Biochemist: What is the target, and what do we start from?

Structural biologist: A YqcC-like domain-containing protein from Gammaproteobacteria, and an antibody Fv. All structures and binding effects here come from calculation rather than experiment.

Biochemist: The target sequence is MELSQCQARSAELLLEIEAEMRRIGLWAQEAPSAADLASPLPFCCDTLNFAQWLQFVFLPRMKILLEAGAALPSQCGLAPMAEESFRFVEINTVKISALLRQVDDTLTAGAENCSSH

The starting Fv is VH: EVQLQESGPSLVKPSQTLSLTCSVTGDTINYNGWSWIRKFPGNKLEYMGYITQSGTAYYHPSLKSRISITRDTSKNQYYLQLNSVTTEDTATYYCASTSGSVWGAGTTVTVSS VL: DIVLTQSPATLSVTPGDSVSLSCRASQSVSKNLHWYQQKSHESPRLLIKYVSELASGIPSRFSGSGSGTDFTLSINSVETEDFGMYFCQQVGFGSDTFGGGTKLEIK

A model of the two together, with the target as the first chain:
């Protein structure tokens, strides 16, 4: 049941992340180009800002994995990336950063429990 | 209106620890990130590091062995400690929000015998 | 460390002139490049974030452009309050660096 608990918790957190991004104005109406989304670099750091990466790369990929019942990534590094990337965002990012930390923690805990058995 | 004010000694002897305080008014310290930056004689700026809203500190690699940035949420203050100073640490020290939108007035620290 | 090279070191202009200040990075910084102004006896002031986004309260005569390694700060019709130092900054988890600065002075 630990795997299904990790998947359920992750799904809840992804919904909260989308809701918070919409609430604080980080949810864009237009997608980046297909070329920008195809960046081979971590976080698409050469073509996307972090909010774009969350909305157009991370959340869609995670939703696909959850719907398929596929293995989730064991580490994402979302919390440190959020804290660095939101330095110049003029709105309050306390809640979105905390949600991203909870995703990191959930994925790490799920991988350890599932892998150790 | 958010305001930042640096305080601490203006003169420190070589090999001692430089300790500075930044007092924050108009914002709650754990709702934002806060940085220390210094300006050397000759107008060169150096980013020293910052503390995040969650309390994690990040330091410039050149200072990592001797710098500490901490905070006290009950006093709404954050701090710089720089160990083992030399005359090359003589600078004007600024506290600032990590967004760069708010800066203190700066405090000049001279390291001299 | 990422080195930011600003040029020219000094730019002498008459009020009303339009100017461009250069910042070149030793490696790509994507769009994580910011610009500050510092006048004599004042603290730095954020002008532009993420290459081209004006910070709050900054006049529209300031603009920024560039990507990757080559960045430009432009000032249309310099005003007397614009004279001072200009610095670019790249960010990196505390490994941030500033350029050496460009002094904009009256001539």
């Amino acid at each position: 049941m630990e795997l299904s608990q990790c998947q359920a918790r992750s799904a809840e957190l992804l919904l909260e992340i989308e809701a918070e991004m919409r609430r604080i104005g980080l949810w864009a109406q237009e997608a980046p180009s297909a070329a920008d989304l195809a960046s081979p670099l971590p976080f698409c750091c050469d073509t996307l800002n972090f909010a774009q990466w969350l909305q157009f790369v991370f959340l869609p990929r995670m939703k696909i994995l959850l719907e398929a019942g596929a293995a989730l990534p064991s580490q994402c590094g979302l919390a440190p990336m959020a804290e660095e990337s939101f330095r110049f965002v003029e709105i309050n990012t306390v809640k979105i950063s905390a949600l991203l930390r909870q995703v990191d923690d959930t994925l790490t805990a799920g991988a350890e429990n599932c892998s150790s058995h | 209106e958010v305001q930042l004010q640096e305080s601490g000694p203006s003169l420190v002897k070589p090999s001692q620890t430089l300790s500075l305080t930044c007092s924050v008014t108009g914002d709650t310290i754990n709702y934002n990130g806060w940085s220390w930056i210094r300006k050397f004689p000759g107008n060169k700026l150096e980013y020293m590091g910052y503390i995040t809203q969650s309390g994690t500190a990040y330091y410039h690699p050149s200072l990592k062995s001797r710098i500490s940035i901490t905070r006290d949420t009950s006093k709404n203050q954050y701090y710089l400690q720089l160990n083992s100073v030399t005359t090359e640490d003589t600078a004007t020290y600024y506290c600032a929000s990590t967004s760069g939108s708010v800066w203190g007035a700066g405090t000049t620290v001279t390291v001299s015998s | 460390d990422i080195v930011l090279t600003q040029s020219p070191a000094t730019l002498s202009v008459t009020p009303g002139d339009s100017v461009s200040l250069s910042c070149r990075a030793s490696q790509s910084v994507s769009k994580n490049l910011h610009w500050y102004q510092q006048k004599s006896h004042e603290s730095p002031r954020l002008l532009i974030k993420y290459v081209s986004e004006l910070a709050s309260g900054i006049p529209s005569r300031f603009s920024g452009s560039g990507s990757g390694t080559d960045f430009t700060l432009s000032i249309n019709s310099v005003e007397t309050e614009d004279f001072g130092m200009y610095f670019c900054q790249q960010v990196g988890f505390g490994s941030d660096t500033f350029g050496g600065g460009t002094k904009l002075e009256i001539k």

How does it sit?

Structural biologist: Numbering runs sequentially along each chain; I mark antibody residues VH or VL and leave target residues unmarked. CDR-H2 hydrogen-bonds to helical Glu83, Glu84, Ser97 and Arg101. In the intervening loop, Arg87 forms a salt bridge with VL Asp96 and a backbone hydrogen bond with VH Ser99, while Phe88 rests against VL His34, Lys49, Tyr50 and Val91. This design is our first reference.

Biochemist: What does VH Tyr31Asn do in CDR-H1?

Structural biologist: Predicted affinity hardly moves. The tyrosine packs on Val94, whereas the shorter asparagine only grazes it, and VH Gln53 loses its hydrogen bond to Ser97. Those contacts seem dispensable here.

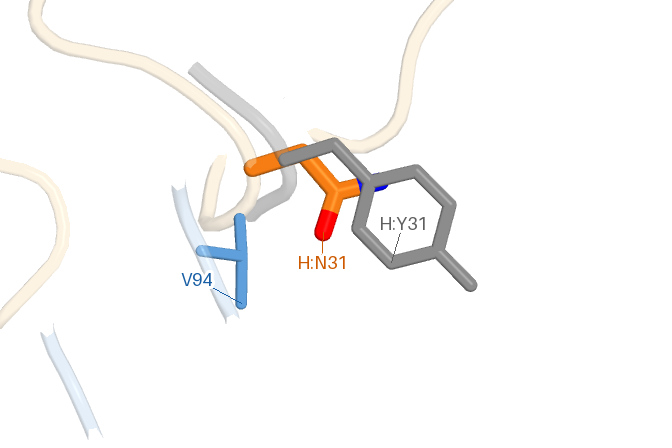
VH Tyr31Asn near Val94, with the old side chain gray, the new one orange and target residues blue. Here and below, any dashes link polar atoms that lie close in one sampled model; only those that persist from model to model count as bonds in the text.

Biochemist: And VH Tyr58Glu in CDR-H2 with VH Ser99Asn in CDR-H3?

Structural biologist: The calculation disfavors the pair and yields no reliable placement. VH Tyr58 only brushes Pro80 and Glu83, but a glutamate there might repel Glu83. A larger residue at VH 99 might also disturb the backbone bond to Arg87.

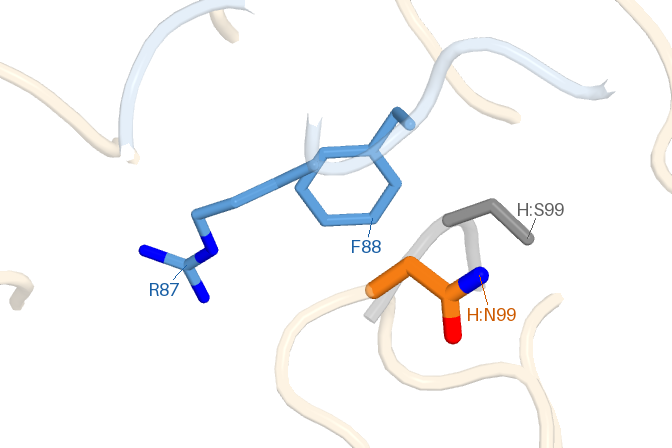
VH Ser99Asn with Arg87 and Phe88.

Biochemist: How about VL Tyr50Ser and Ser56Val, in CDR-L2?

Structural biologist: This mutant is predicted to bind more weakly. VL Tyr50 packs on Phe88 and hydrogen-bonds to the Ser85 backbone, while VL Ser56 just skims Glu90. Neither replacement keeps a stable contact. The VL Lys49–Glu90 salt bridge and VH Gln53–Ser97 bond also disappear. I suspect the missing aromatic ring, though it is not removed alone.

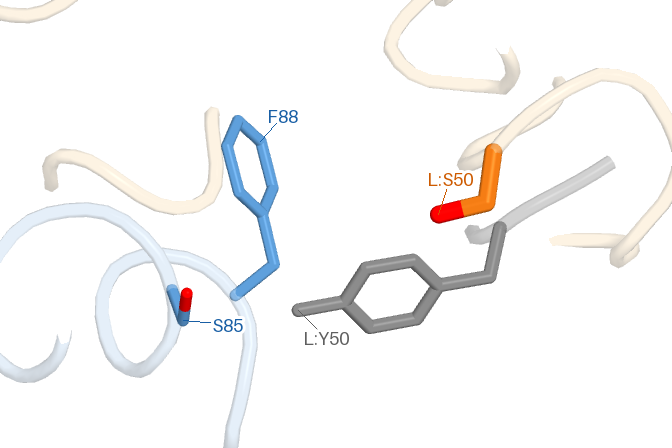
VL Tyr50Ser with Ser85 and Phe88.

Biochemist: What about VL Ser30Gly in CDR-L1 with VL Val91Thr in CDR-L3?

Structural biologist: Predicted affinity falls sharply, and the complex cannot be modelled with confidence. Glycine lacks the hydroxyl that bonds to the Cys45 backbone. Threonine puts a short polar group where valine packs on Arg87 and Phe88, perhaps without reaching a partner.

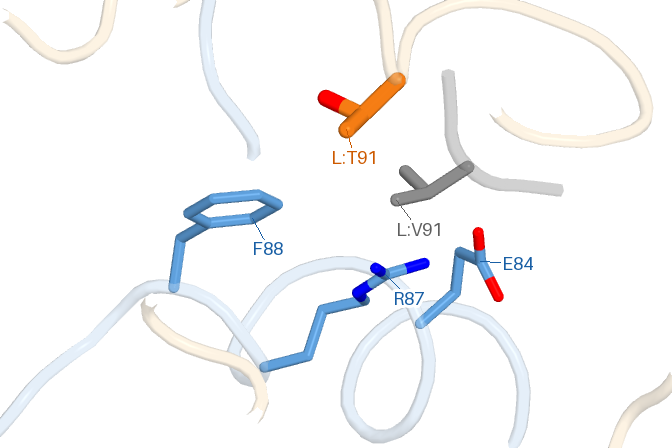
VL Val91Thr with Glu84, Arg87 and Phe88.

Biochemist: And the same positions as VL Ser30His and Val91Gln?

Structural biologist: The modelled interface improves, making this the reference. Histidine trades the Cys45 hydrogen bond for packing on Cys45 and Asp46. Glutamine still packs on Phe88 and now hydrogen-bonds to the side chain and backbone of Glu84, while VL Leu46 also meets Phe88. A long, neutral donor plausibly suits this spot, though the pair shares the credit.

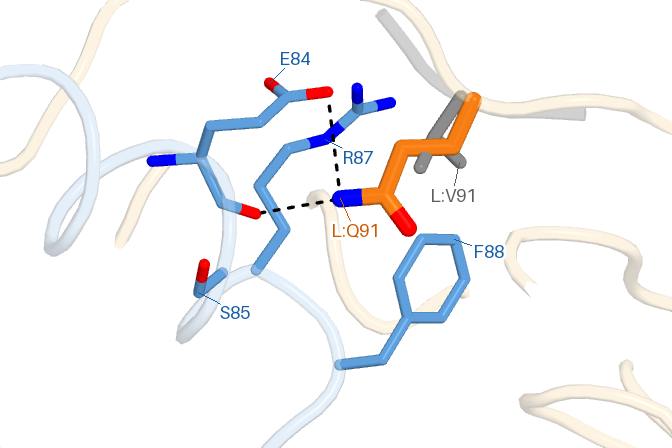
VL Val91Gln with Glu84, Ser85, Arg87 and Phe88.

Biochemist: What happens with VH Thr52Pro in CDR-H2 and VL Asp96Asn in CDR-L3?

Structural biologist: They are expected to reduce affinity greatly, and no dependable pose emerges. Proline cannot supply threonine's hydrogen bond to Glu83 and may distort the loop. Asparagine removes a like charge near Glu84, but also the charge that pairs with Arg87.

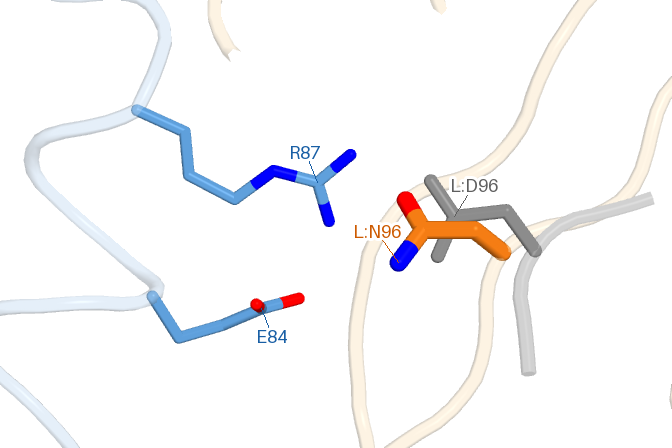
VL Asp96Asn with Glu84 and Arg87, the mutant overlaid on the reference pose.

Biochemist: And VL Ser56Arg alone?

Structural biologist: The prediction is essentially unchanged. Like serine, arginine makes only glancing contact with Glu90, so an opposite charge at this edge apparently adds little.

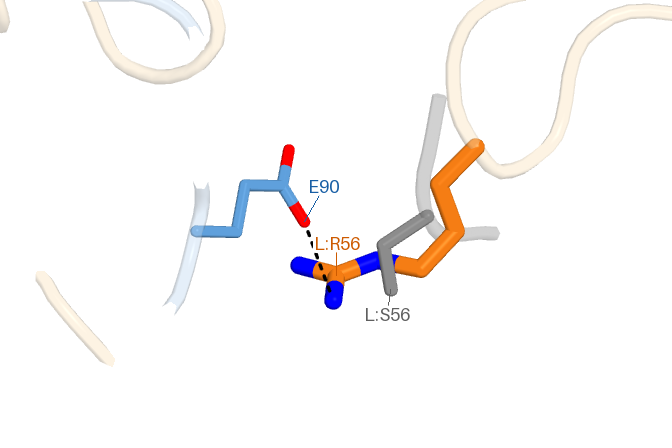
VL Ser56Arg near Glu90.

Biochemist: What does VH Tyr58Arg give?

Structural biologist: About the same predicted affinity. Arginine replaces a light touch on Pro80 and Glu83 with a salt bridge to Glu83. The cost of desolvating and ordering it may cancel the gain.

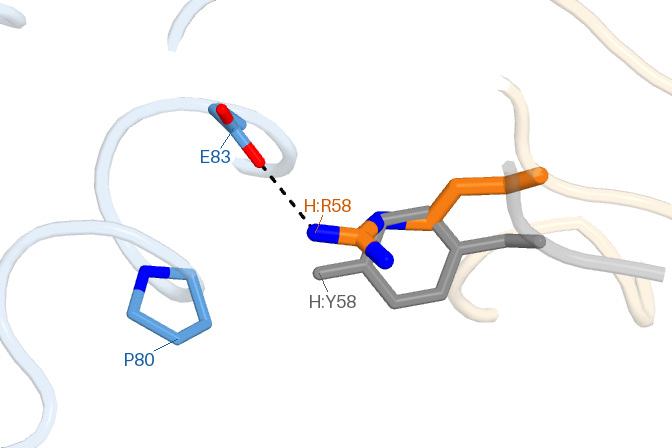
VH Tyr58Arg with Pro80 and Glu83.

Biochemist: How do VL Gln91Glu and Phe93Gln fare in CDR-L3?

Structural biologist: The modelled interface deteriorates markedly. Glutamate keeps the Phe88 packing but replaces hydrogen bonding to Glu84 with a like charge beside it. VL Phe93 packs on Met81 and Glu84 and bonds to Glu84 through its backbone; glutamine there scarcely reaches Glu84 or Arg87. VH Tyr50 also releases Glu84, and VL His30 leaves Cys45 and Asp46. Repulsion and lost packing probably both contribute.

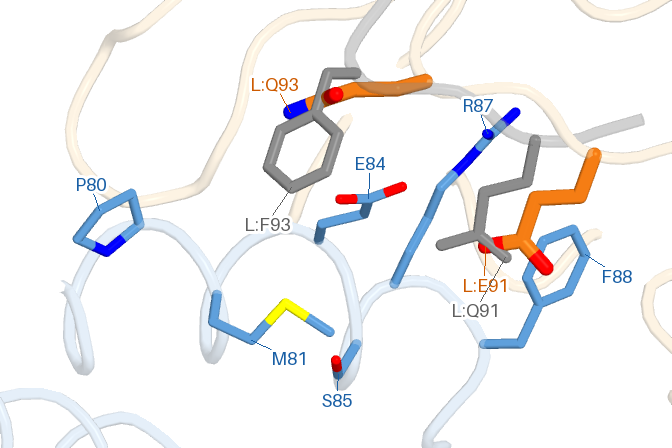
VL Gln91Glu and Phe93Gln with Met81, Glu84, Arg87 and Phe88.

Biochemist: And VH Ser54Thr in CDR-H2?

Structural biologist: The calculation is indifferent. Threonine keeps serine's hydrogen bond to Glu83 but not the one to Arg101. VH Tyr58 takes over from VH Thr52 in bonding to Glu83, and VH Tyr31 leaves Val94. The polar contacts seem to reshuffle without net benefit.

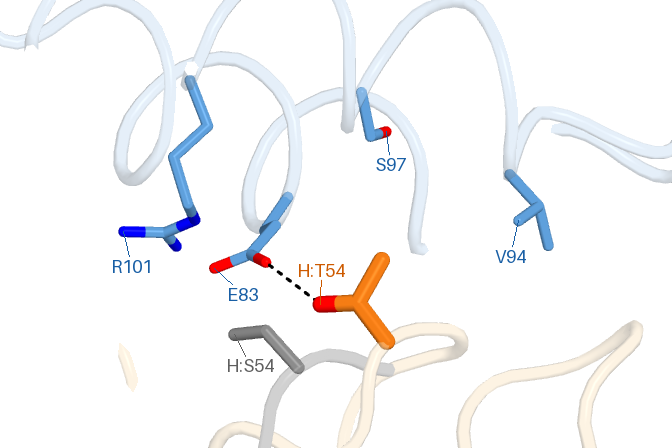
VH Ser54Thr with Glu83, Val94, Ser97 and Arg101.

Biochemist: What about VH Thr52Ser with VL Gly92Ser?

Structural biologist: This mutant is predicted to bind more tightly and becomes the reference. VH Ser52 packs on and hydrogen-bonds to Glu83 as threonine does, and VL Ser92 keeps glycine's backbone bond to Glu84. VH Tyr58 gains a hydrogen bond to Glu83, but it also does so in the neutral VH Ser54Thr mutant, so the contacts leave the gain largely unexplained.

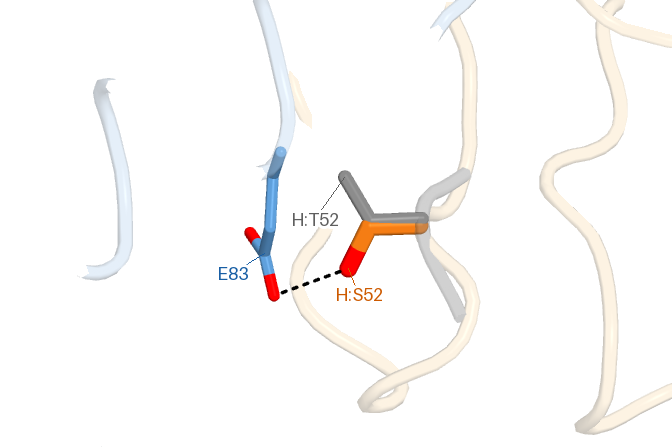
VH Thr52Ser beside Glu83.

Biochemist: And VH Ser54Leu?

Structural biologist: Predicted affinity rises, and we carry it forward. Leucine gives up the hydrogen bond to Glu83 and packs against Glu83, Ser97, Ala98 and Arg101. Nearby, VH Gln53 gains a bond to Thr93 and packing on Ser97, while VH Tyr31 moves from Val94 to Asn92. Leucine probably covers a patch that serine and threonine are too small to fill; even charged residues offer aliphatic stems to pack against.

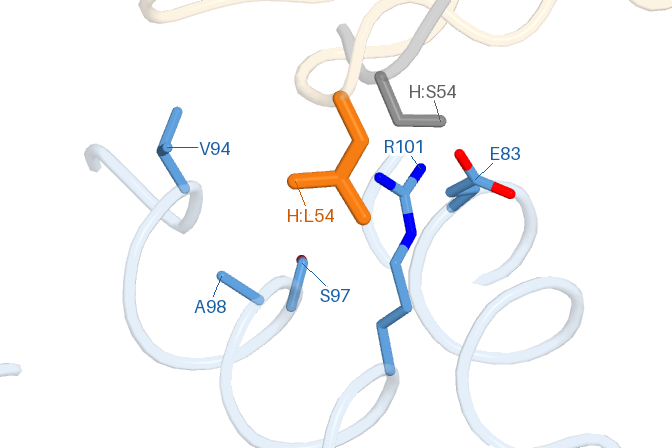
VH Ser54Leu with Glu83, Ser97, Ala98 and Arg101.

Biochemist: What follows from VH Tyr50Asp in CDR-H2 and VH Thr98Ser in CDR-H3?

Structural biologist: The calculation strongly disfavors them, and the pose shifts. VH Tyr50 hydrogen-bonds to Glu84 and packs on Arg87; aspartate offers only a salt bridge to Arg87. VH Thr98 packs on Arg87 and bonds to its backbone, whereas serine touches Phe88 instead. VH Gln53 slides from Val94 and Ser97 toward Ile91, Asn92 and Thr93. An extra charge pair seems a poor substitute for enclosing the arginine.

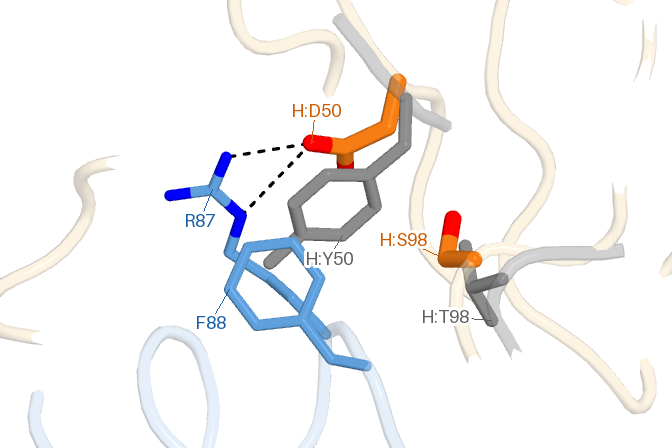
VH Tyr50Asp and Thr98Ser with Arg87 and Phe88, the old binder overlaid on the new pose.

Biochemist: And VH Ser99Pro with VL Asp96Asn?

Structural biologist: Much weaker binding is predicted, with no trustworthy pose. In this reference, VH Ser99 bonds to the Arg87 backbone and Glu90 and packs on Phe88. Proline has neither a hydroxyl nor a backbone NH, and asparagine again forfeits the Arg87 salt bridge. Both mutants with VL Asp96Asn also introduce a proline, so the cost of losing that charge remains uncertain.

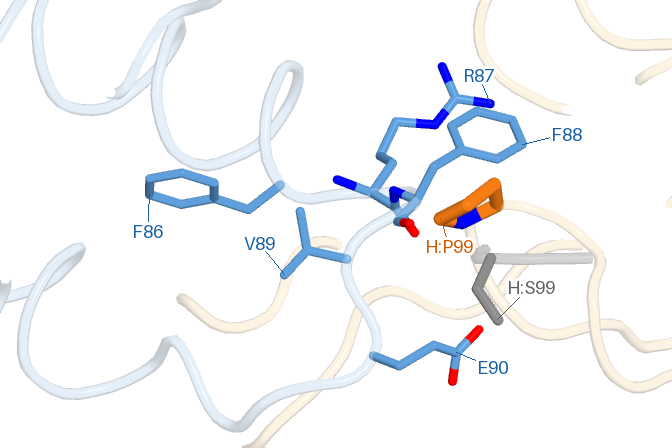
VH Ser99Pro with Arg87, Phe88 and Glu90, the mutant overlaid on the reference pose.

Biochemist: How about VH Leu54Ala with VH Thr98Ile?

Structural biologist: The pair is expected to reduce affinity. Alanine retains only faint contact with Glu83 and Arg101, consistent with a need for bulk there. Isoleucine still packs on Arg87 but cannot hydrogen-bond to its backbone. VH Gln53 loses its bonds to Thr93 and Ser97, and a restored VL Lys49–Glu90 salt bridge apparently does not compensate.

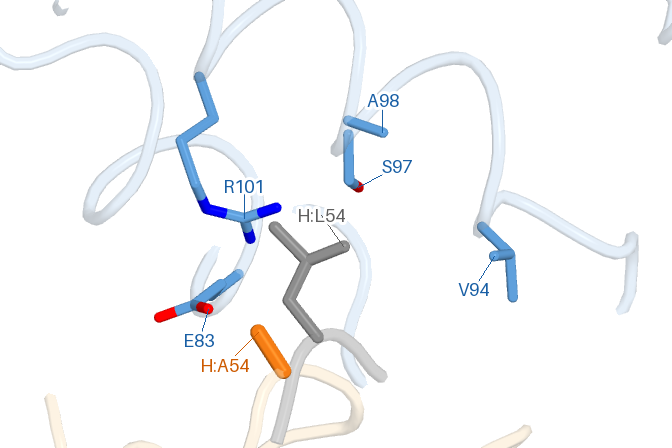
VH Leu54Ala with Glu83, Ser97, Ala98 and Arg101.

Biochemist: And VH Tyr31Phe with VL Gly94Thr in CDR-L3?

Structural biologist: Predicted affinity drops steeply, leaving the placement uncertain. VH Tyr31 packs on Asn92, and VL Gly94 lies at the fringe of Arg87. Since VH 31 tolerates asparagine in the starting design, I suspect threonine strains or crowds CDR-L3, but the contacts cannot settle it.

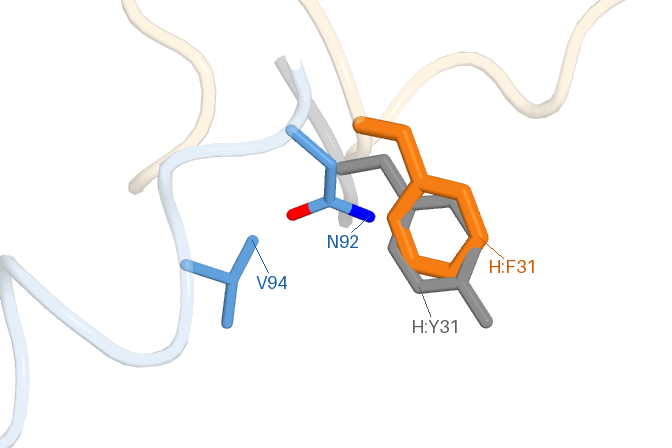
VH Tyr31Phe with Asn92 and Val94.

Biochemist: Which design comes out best overall?

Structural biologist: The one combining VH Thr52Ser and Ser54Leu with VL Ser30His, Val91Gln and Gly92Ser. It is predicted to bind far more tightly than the start, with a confidently modelled interface.

Its sequence is VH: EVQLQESGPSLVKPSQTLSLTCSVTGDTINYNGWSWIRKFPGNKLEYMGYISQLGTAYYHPSLKSRISITRDTSKNQYYLQLNSVTTEDTATYYCASTSGSVWGAGTTVTVSS VL: DIVLTQSPATLSVTPGDSVSLSCRASQSVHKNLHWYQQKSHESPRLLIKYVSELASGIPSRFSGSGSGTDFTLSINSVETEDFGMYFCQQQSFGSDTFGGGTKLEIK

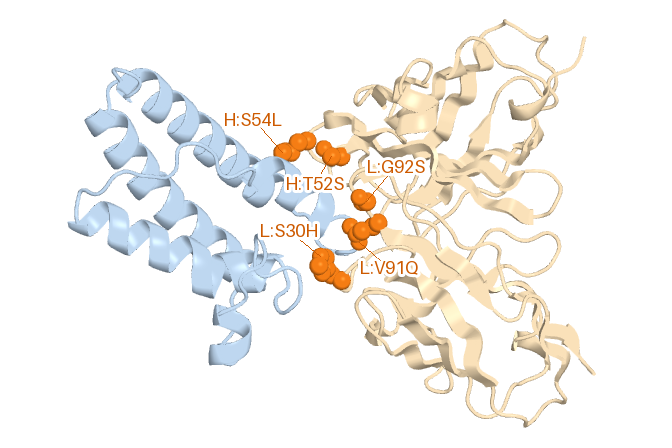
The final complex, with the target pale blue, the binder pale orange and side chains that differ from the start as orange spheres.

Biochemist: So what does this target want from a binder?

Structural biologist: The predictions favor a close fit around Glu83, Glu84, Arg87 and Phe88. Glu83 suits a small hydroxyl at VH 52, with leucine at VH 54 covering the adjoining helical patch; that leucine is the only gain traced to a single mutation. Glu84 suits neutral donors, VL Gln91 and VH Tyr50, alongside the ring of VL Phe93. Arg87 is held by VH Tyr50, Thr98 and Ser99 and the carboxylate of VL Asp96, while Phe88 lies against aromatic VL Tyr50 and His34. VL His30 adds packing on Cys45.

Positive charges at VL 56 or VH 58 bring no predicted benefit. Judging from paired mutations, the predictions argue against new acids near Glu83 or Glu84, prolines at VH 52 or 99, shrinking the central aromatics and, more tentatively, replacing VL Gly94.